The target is a UPF0033 domain-containing protein from Pseudomonadota.

Target sequence: MTHIDARGMRCPWPAIRLARALRDGATMVEIEADDPRAAGELTSAASAVGARLEVVREGLFRIER

Starting nanobody (VHH), numbered sequentially along the chain: QVQLQESGGGLVQPGGSLRLSCAASGFTSTILTMSWVRQAPGEGREWVSGIGVYTGRTDYADSVKGRFTIARDNVKNTLYLLMDSLKSDDTAVYYCAKSRTTTIPRPPGDFDSWGQGTQVTVSS

In silico complex, binder last:
Amino acid sequence: MTHIDARGMRCPWPAIRLARALRDGATMVEIEADDPRAAGELTSAASAVGARLEVVREGLFRIER
Amino acid sequence: QVQLQESGGGLVQPGGSLRLSCAASGFTSTILTMSWVRQAPGEGREWVSGIGVYTGRTDYADSVKGRFTIARDNVKNTLYLLMDSLKSDDTAVYYCAKSRTTTIPRPPGDFDSWGQGTQVTVSS
């Protein structure tokens, strides 16, 4: 599992970090993000590669493919 | 915590229409999908329709395709089910449910909050 700490980053940077990890072959990523727009942008990044996303808790997202 | 409250149920004649509403409050940022699930007396829960909050993708059970429309108002955090051409087989308690995943779950799947339900009765 790849873990990304994107707290303090404004969109689009959390989604860029996620997209890079998925491009690099990660099959399961957890990412922490606190920008209010992060859920929508992370969802879009996951969807672009057919991955599913779960909100584990407020500000913590799990992406799996 | 997320709270879900359904409304809009009632008694209607066959061929009639109803609009159900489900107001969501609390930690709504954890809602990634929302669904309508119904349960007739003495039966299991039947998934009716679902929508992805951020994707806008919708899906419907075969039994309701062409008759029901799911929609969501993102500003009000309110889920709707527009029901047309109602039949007696549609009589059930209708529940609003939500999930933390981008995949719309099916009962008994991973729904993590449920409303209390609203009764829809279709009788002649």

All structures and outcomes described here are computed, and none rests on a measurement of binding.

The first mutant carries T30L in CDR1, and predicted affinity increases. Threonine lies against target V55 alone, whereas leucine also reaches R57 and E58. The larger nonpolar side chain probably covers enough extra surface to outweigh the loss of a hydrogen bond between binder S29 and target E58. This mutant becomes the reference, the best design so far, on which further changes are made and judged.

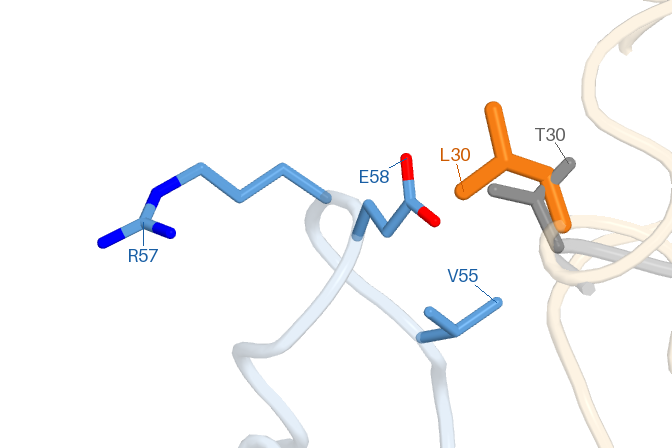
T30L is shown with target V55, R57 and E58, with the old side chain in gray, the new one in orange and the target residues in blue. In every panel, a dashed line is a polar contact in that particular model; the text follows the consensus of the predictions, so the two can differ.

T103W, in CDR3, leaves predicted affinity about the same. Tryptophan rests against target R52, which threonine only grazes, but binder L32 loses its contact with target L53. The gain and the loss may cancel, and the reference keeps T103.

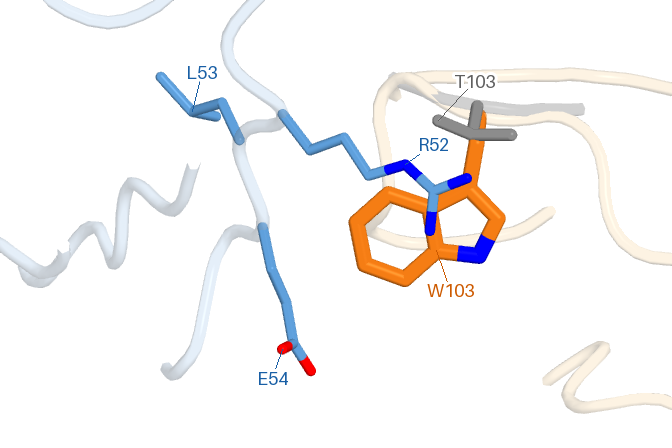
T103W is shown beside target R52, L53 and E54.

With R100K, also in CDR3, predicted affinity falls. Both residues lie against target V55 and form a main-chain hydrogen bond with it, but the arginine of the reference also bonds to the backbone of target V56. Lysine keeps the positive charge and loses that bond, suggesting that the reach and geometry of the guanidinium group matter. R100 is retained.

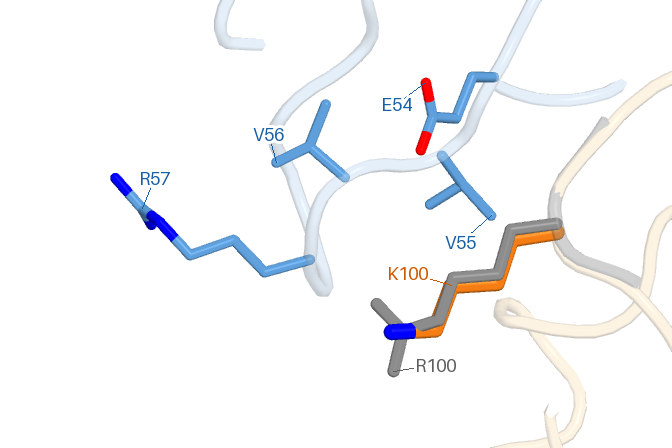
R100K appears with target E54, V55, V56 and R57.

The CDR2 change Y54L is expected to reduce affinity. Tyrosine spreads over A39, G40 and T43 on a target helix, while leucine meets only A39. A flat ring plausibly suits the shallow surface left by these small residues better than a shorter, branched side chain does, and tyrosine stays.

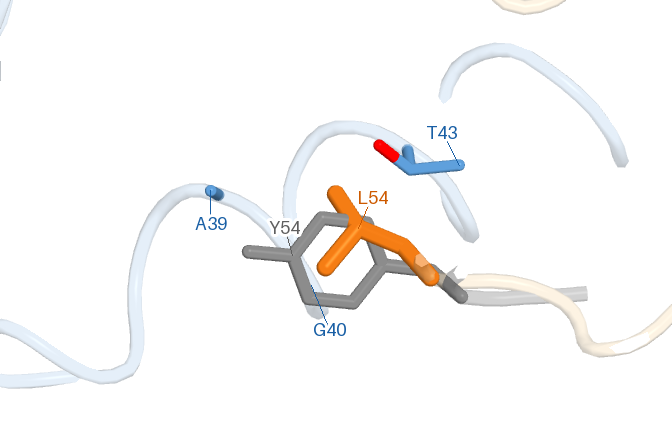
Y54L is drawn with target A39, G40 and T43.

R100G in CDR3 is predicted to be harmful and is set aside. Glycine preserves the main-chain hydrogen bond with target V55 but gives up both the packing against that residue and the bond to the V56 backbone. Together with the lysine mutant, this implies that the arginine side chain adds to what backbone pairing provides.

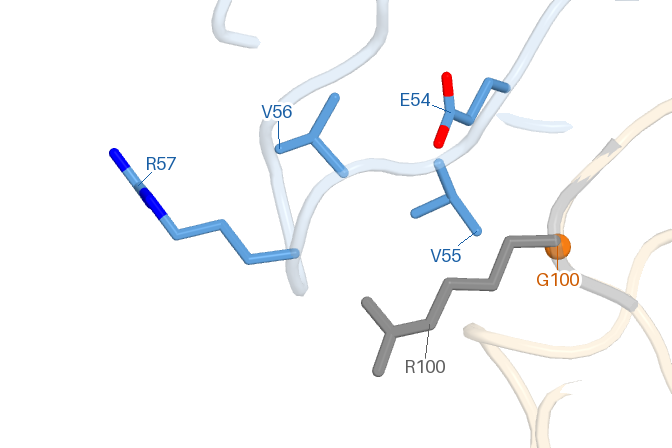
R100G is shown alongside target E54, V55, V56 and R57.

Y54F in CDR2 is predicted to be harmless, though it brings no gain. Phenylalanine covers target A39, G40 and T43 just as tyrosine does, so the ring appears to do the work and the hydroxyl seems dispensable. The reference is unchanged.

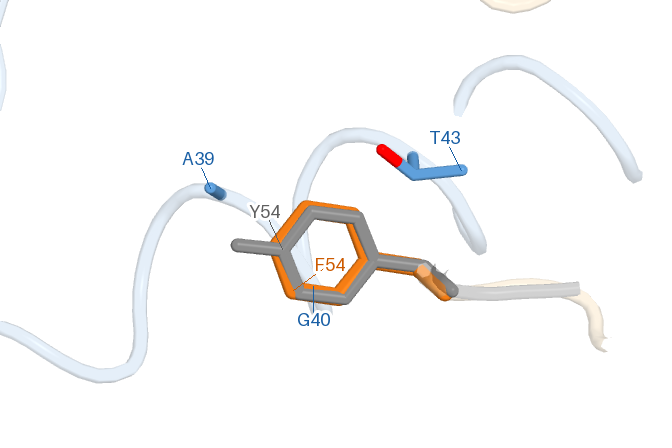
Y54F appears beside target A39, G40 and T43.

When T102V is introduced into CDR3, predicted affinity falls sharply. Threonine sits against target L53, pairs with it backbone to backbone, and makes a further hydrogen bond to its main chain. Valine has nearly the same shape but no hydroxyl, so the loss of that further bond is a possible cause. The mutant cannot be placed reliably on the target, however, and its contacts are unknown. T102 remains.

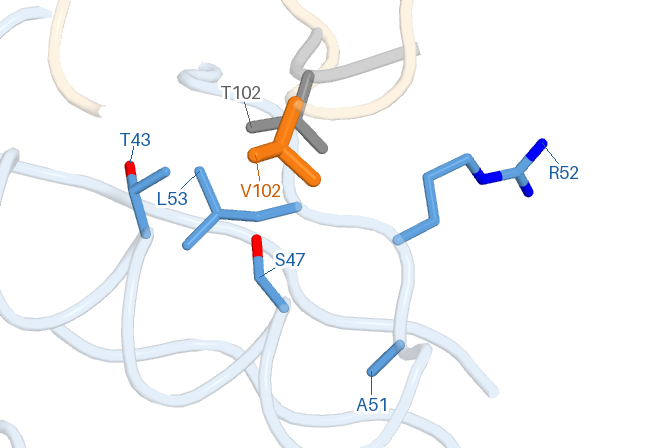
T102V is shown with target T43, S47, A51, R52 and L53.

T55G, in CDR2, is expected to reduce affinity greatly and is not kept. The threonine only brushes target T43 and S47, and the mutant yields no trustworthy model of the complex. Such slight contacts do not explain the result; glycine may loosen the loop that presents binder Y54.

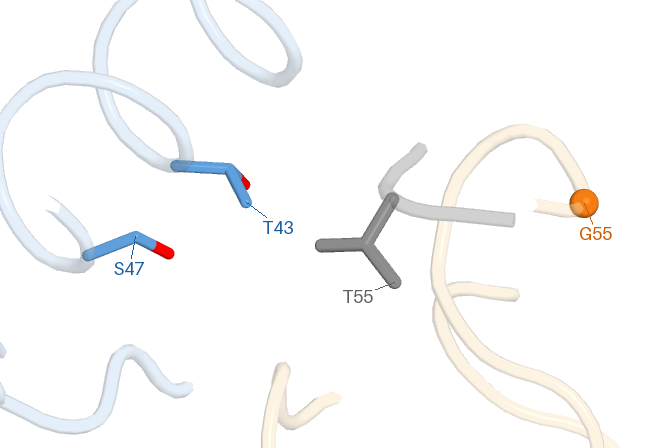
T55G, laid onto the pose of the earlier design, is shown with target T43 and S47.

Predicted affinity rises with F27R in CDR1. Both phenylalanine and arginine make only marginal contact with target E58, so direct contacts do not account for the gain. A positive charge near this glutamate may be favorable even at a distance. F27R joins T30L in the reference.

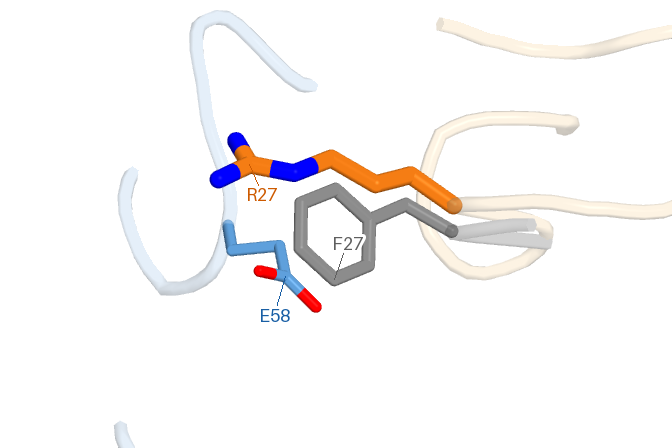
F27R is drawn next to target E58.

L30Q in CDR1 is predicted to be very harmful. Leucine lies across target V55, R57 and E58, whereas no dependable binding arrangement emerges with glutamine. Since leucine outperforms both the small polar threonine and the longer polar glutamine, the position seems to call for hydrophobic bulk, and L30 is kept.

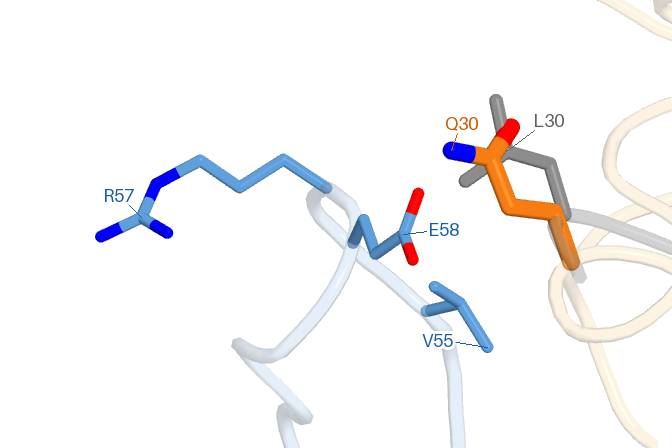
L30Q appears with target V55, R57 and E58.

At the neighboring CDR1 position, S29H causes a large decrease in predicted affinity. In the current reference, serine again forms a hydrogen bond with target E58, and histidine does so too. The losses lie elsewhere: binder L30 parts from target V55, and binder L32 from target E54. The bulkier ring probably displaces the loop, so the preserved bond is not enough. Serine is retained.

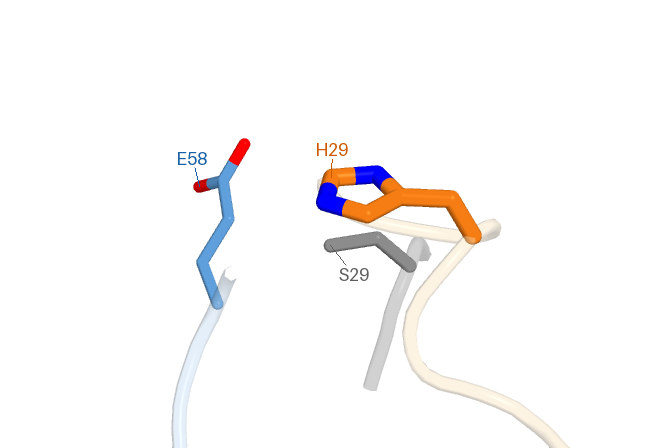
S29H is shown beside target E58.

Y54F, now made in the reference that carries R27, has no appreciable effect on predicted affinity. Either aromatic ring in CDR2 rests on target A39, G40 and T43, which again suggests that the hydroxyl contributes little. The change is not adopted.

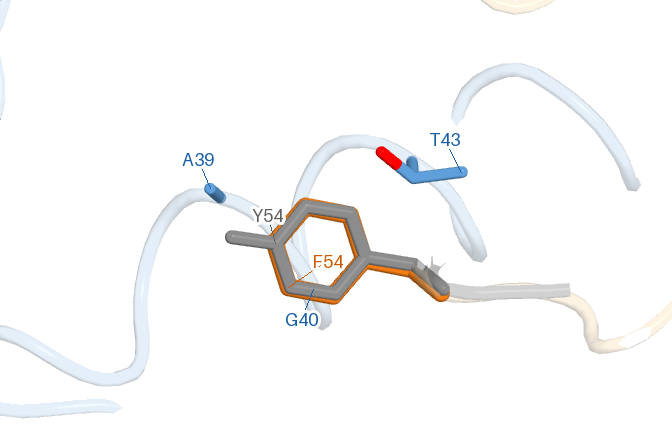
Y54F is drawn against target A39, G40 and T43.

With T102M in CDR3, predicted affinity holds roughly steady. Methionine keeps the main-chain pairing and packing with target L53 and lacks the extra hydrogen bond of threonine, but it extends to target T43, S47 and R52. This broader packing may compensate for the missing hydroxyl in a way that the short valine cannot. The reference keeps threonine.

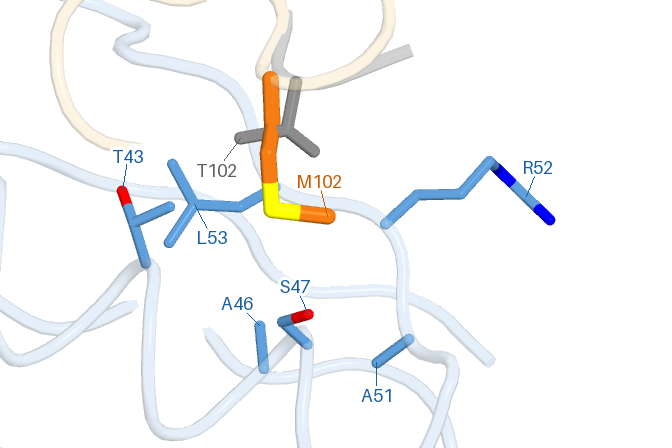
T102M is shown among target T43, A46, S47, A51, R52 and L53.

The CDR1 change L32P lowers predicted affinity steeply and is discarded. Leucine lies along the target strand at L53, E54 and V55, while the placement of the proline mutant is uncertain. Proline has less reach and restricts the backbone, so it may both remove packing and distort the loop.

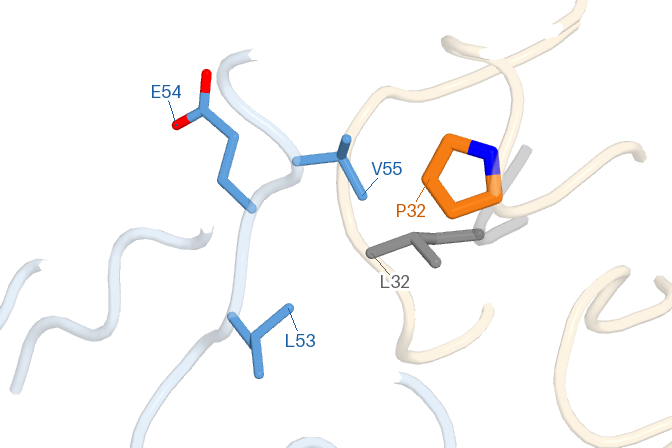
L32P appears alongside target L53, E54 and V55.

T102V, repeated in CDR3 with R27 present, is expected to reduce affinity severely. Once more the complex cannot be modelled with confidence, in contrast to the hydrogen-bonded fit of threonine against target L53. This agrees with the idea that valine gives up the hydroxyl without adding useful reach, and T102 stays.

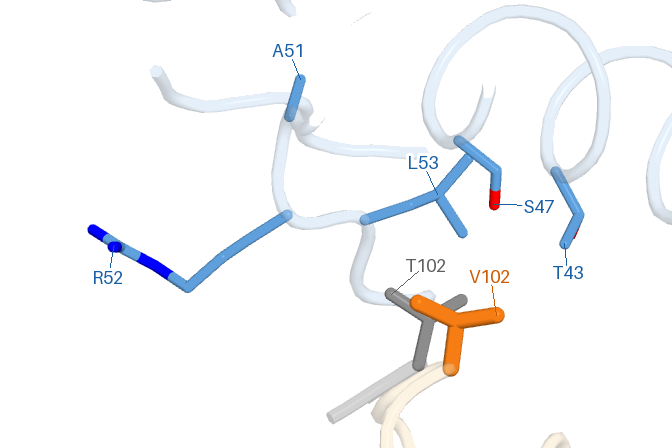
T102V is drawn with target T43, S47, A51, R52 and L53.

Predicted affinity decreases with T101D in CDR3. Threonine touches both R52 and E54 of the target; aspartate keeps the R52 contact and forms a salt bridge there, but loses E54. Repulsion from that glutamate, or the cost of stripping water from a carboxylate, may outweigh the new ion pair. The change is not carried forward.

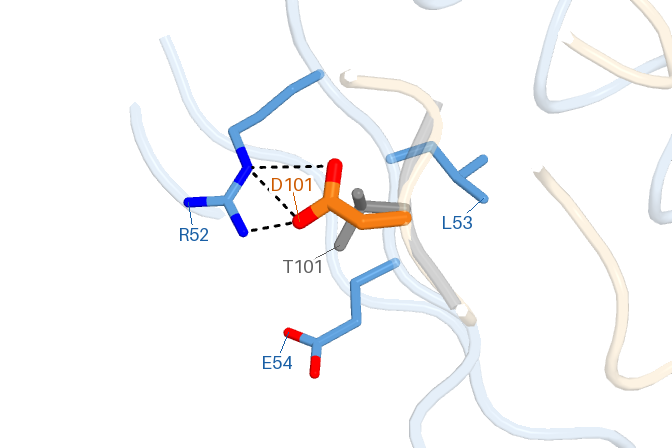
T101D is shown with target R52, L53 and E54.

L32I in CDR1 is expected to enhance affinity. Isoleucine keeps the contacts of leucine with target L53 and V55 and drops the one with E54, which does not by itself explain a gain. Its β-branched shape may fit the nonpolar side of the strand better or steady the local backbone. This mutant becomes the reference.

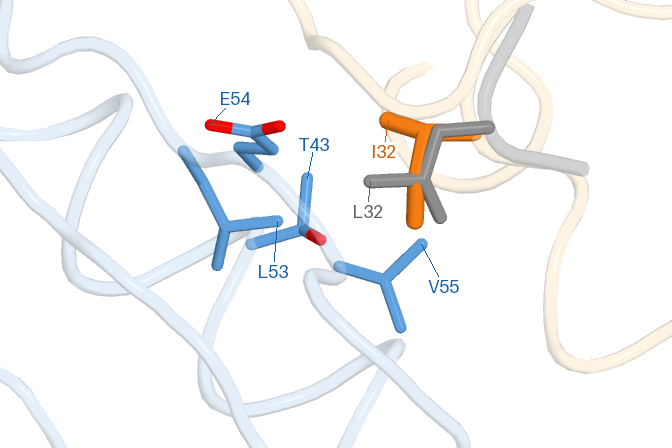
L32I appears with target T43, L53, E54 and V55.

The best design overall is therefore F27R+T30L+L32I. Its predicted affinity is far higher than that of the starting nanobody, and in its confidently modelled interface binder R27 forms a salt bridge with target E58.

Final sequence: QVQLQESGGGLVQPGGSLRLSCAASGRTSLIITMSWVRQAPGEGREWVSGIGVYTGRTDYADSVKGRFTIARDNVKNTLYLLMDSLKSDDTAVYYCAKSRTTTIPRPPGDFDSWGQGTQVTVSS

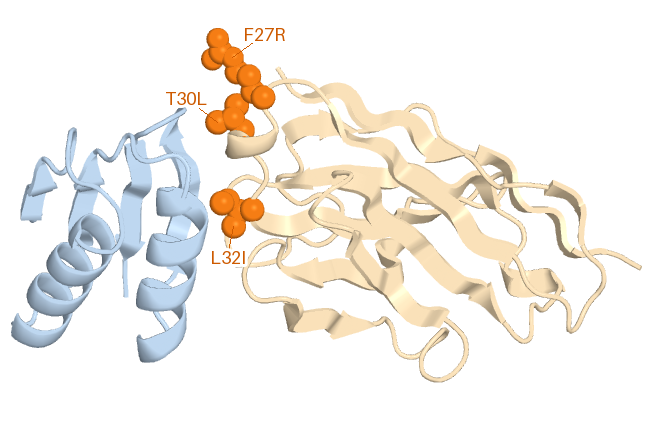
The whole final complex is shown with the target in pale blue, the binder in pale orange and the side chains changed by F27R+T30L+L32I as orange spheres.

The predictions favor a binder that pairs with the target strand from R52 to R57 and covers the helix and loop beside it. In CDR3, binder positions 100 and 102 supply the main-chain hydrogen bonds to target V55 and L53. Arginine is preferred at 100, where it also reaches the backbone of target V56, and neutral threonine is preferred to aspartate at 101. Position 102 accepts either threonine, with its hydroxyl, or methionine, with its wider packing.

In CDR1, the favored side chains are hydrophobic at 30 and 32, with leucine and isoleucine both meeting target V55, while arginine at 27 and a small serine at 29 engage target E58. In CDR2, an aromatic ring at 54, either tyrosine or phenylalanine, suits the target helix at A39, G40 and T43, and threonine is best left in place at binder position 55.

The predictions argue most strongly against histidine at binder position 29, glutamine at 30, proline at 32, glycine at 55 and valine at 102. They also disfavor shortening R100, exchanging the ring at 54 for leucine, and placing aspartate at 101, even though it gains a salt bridge.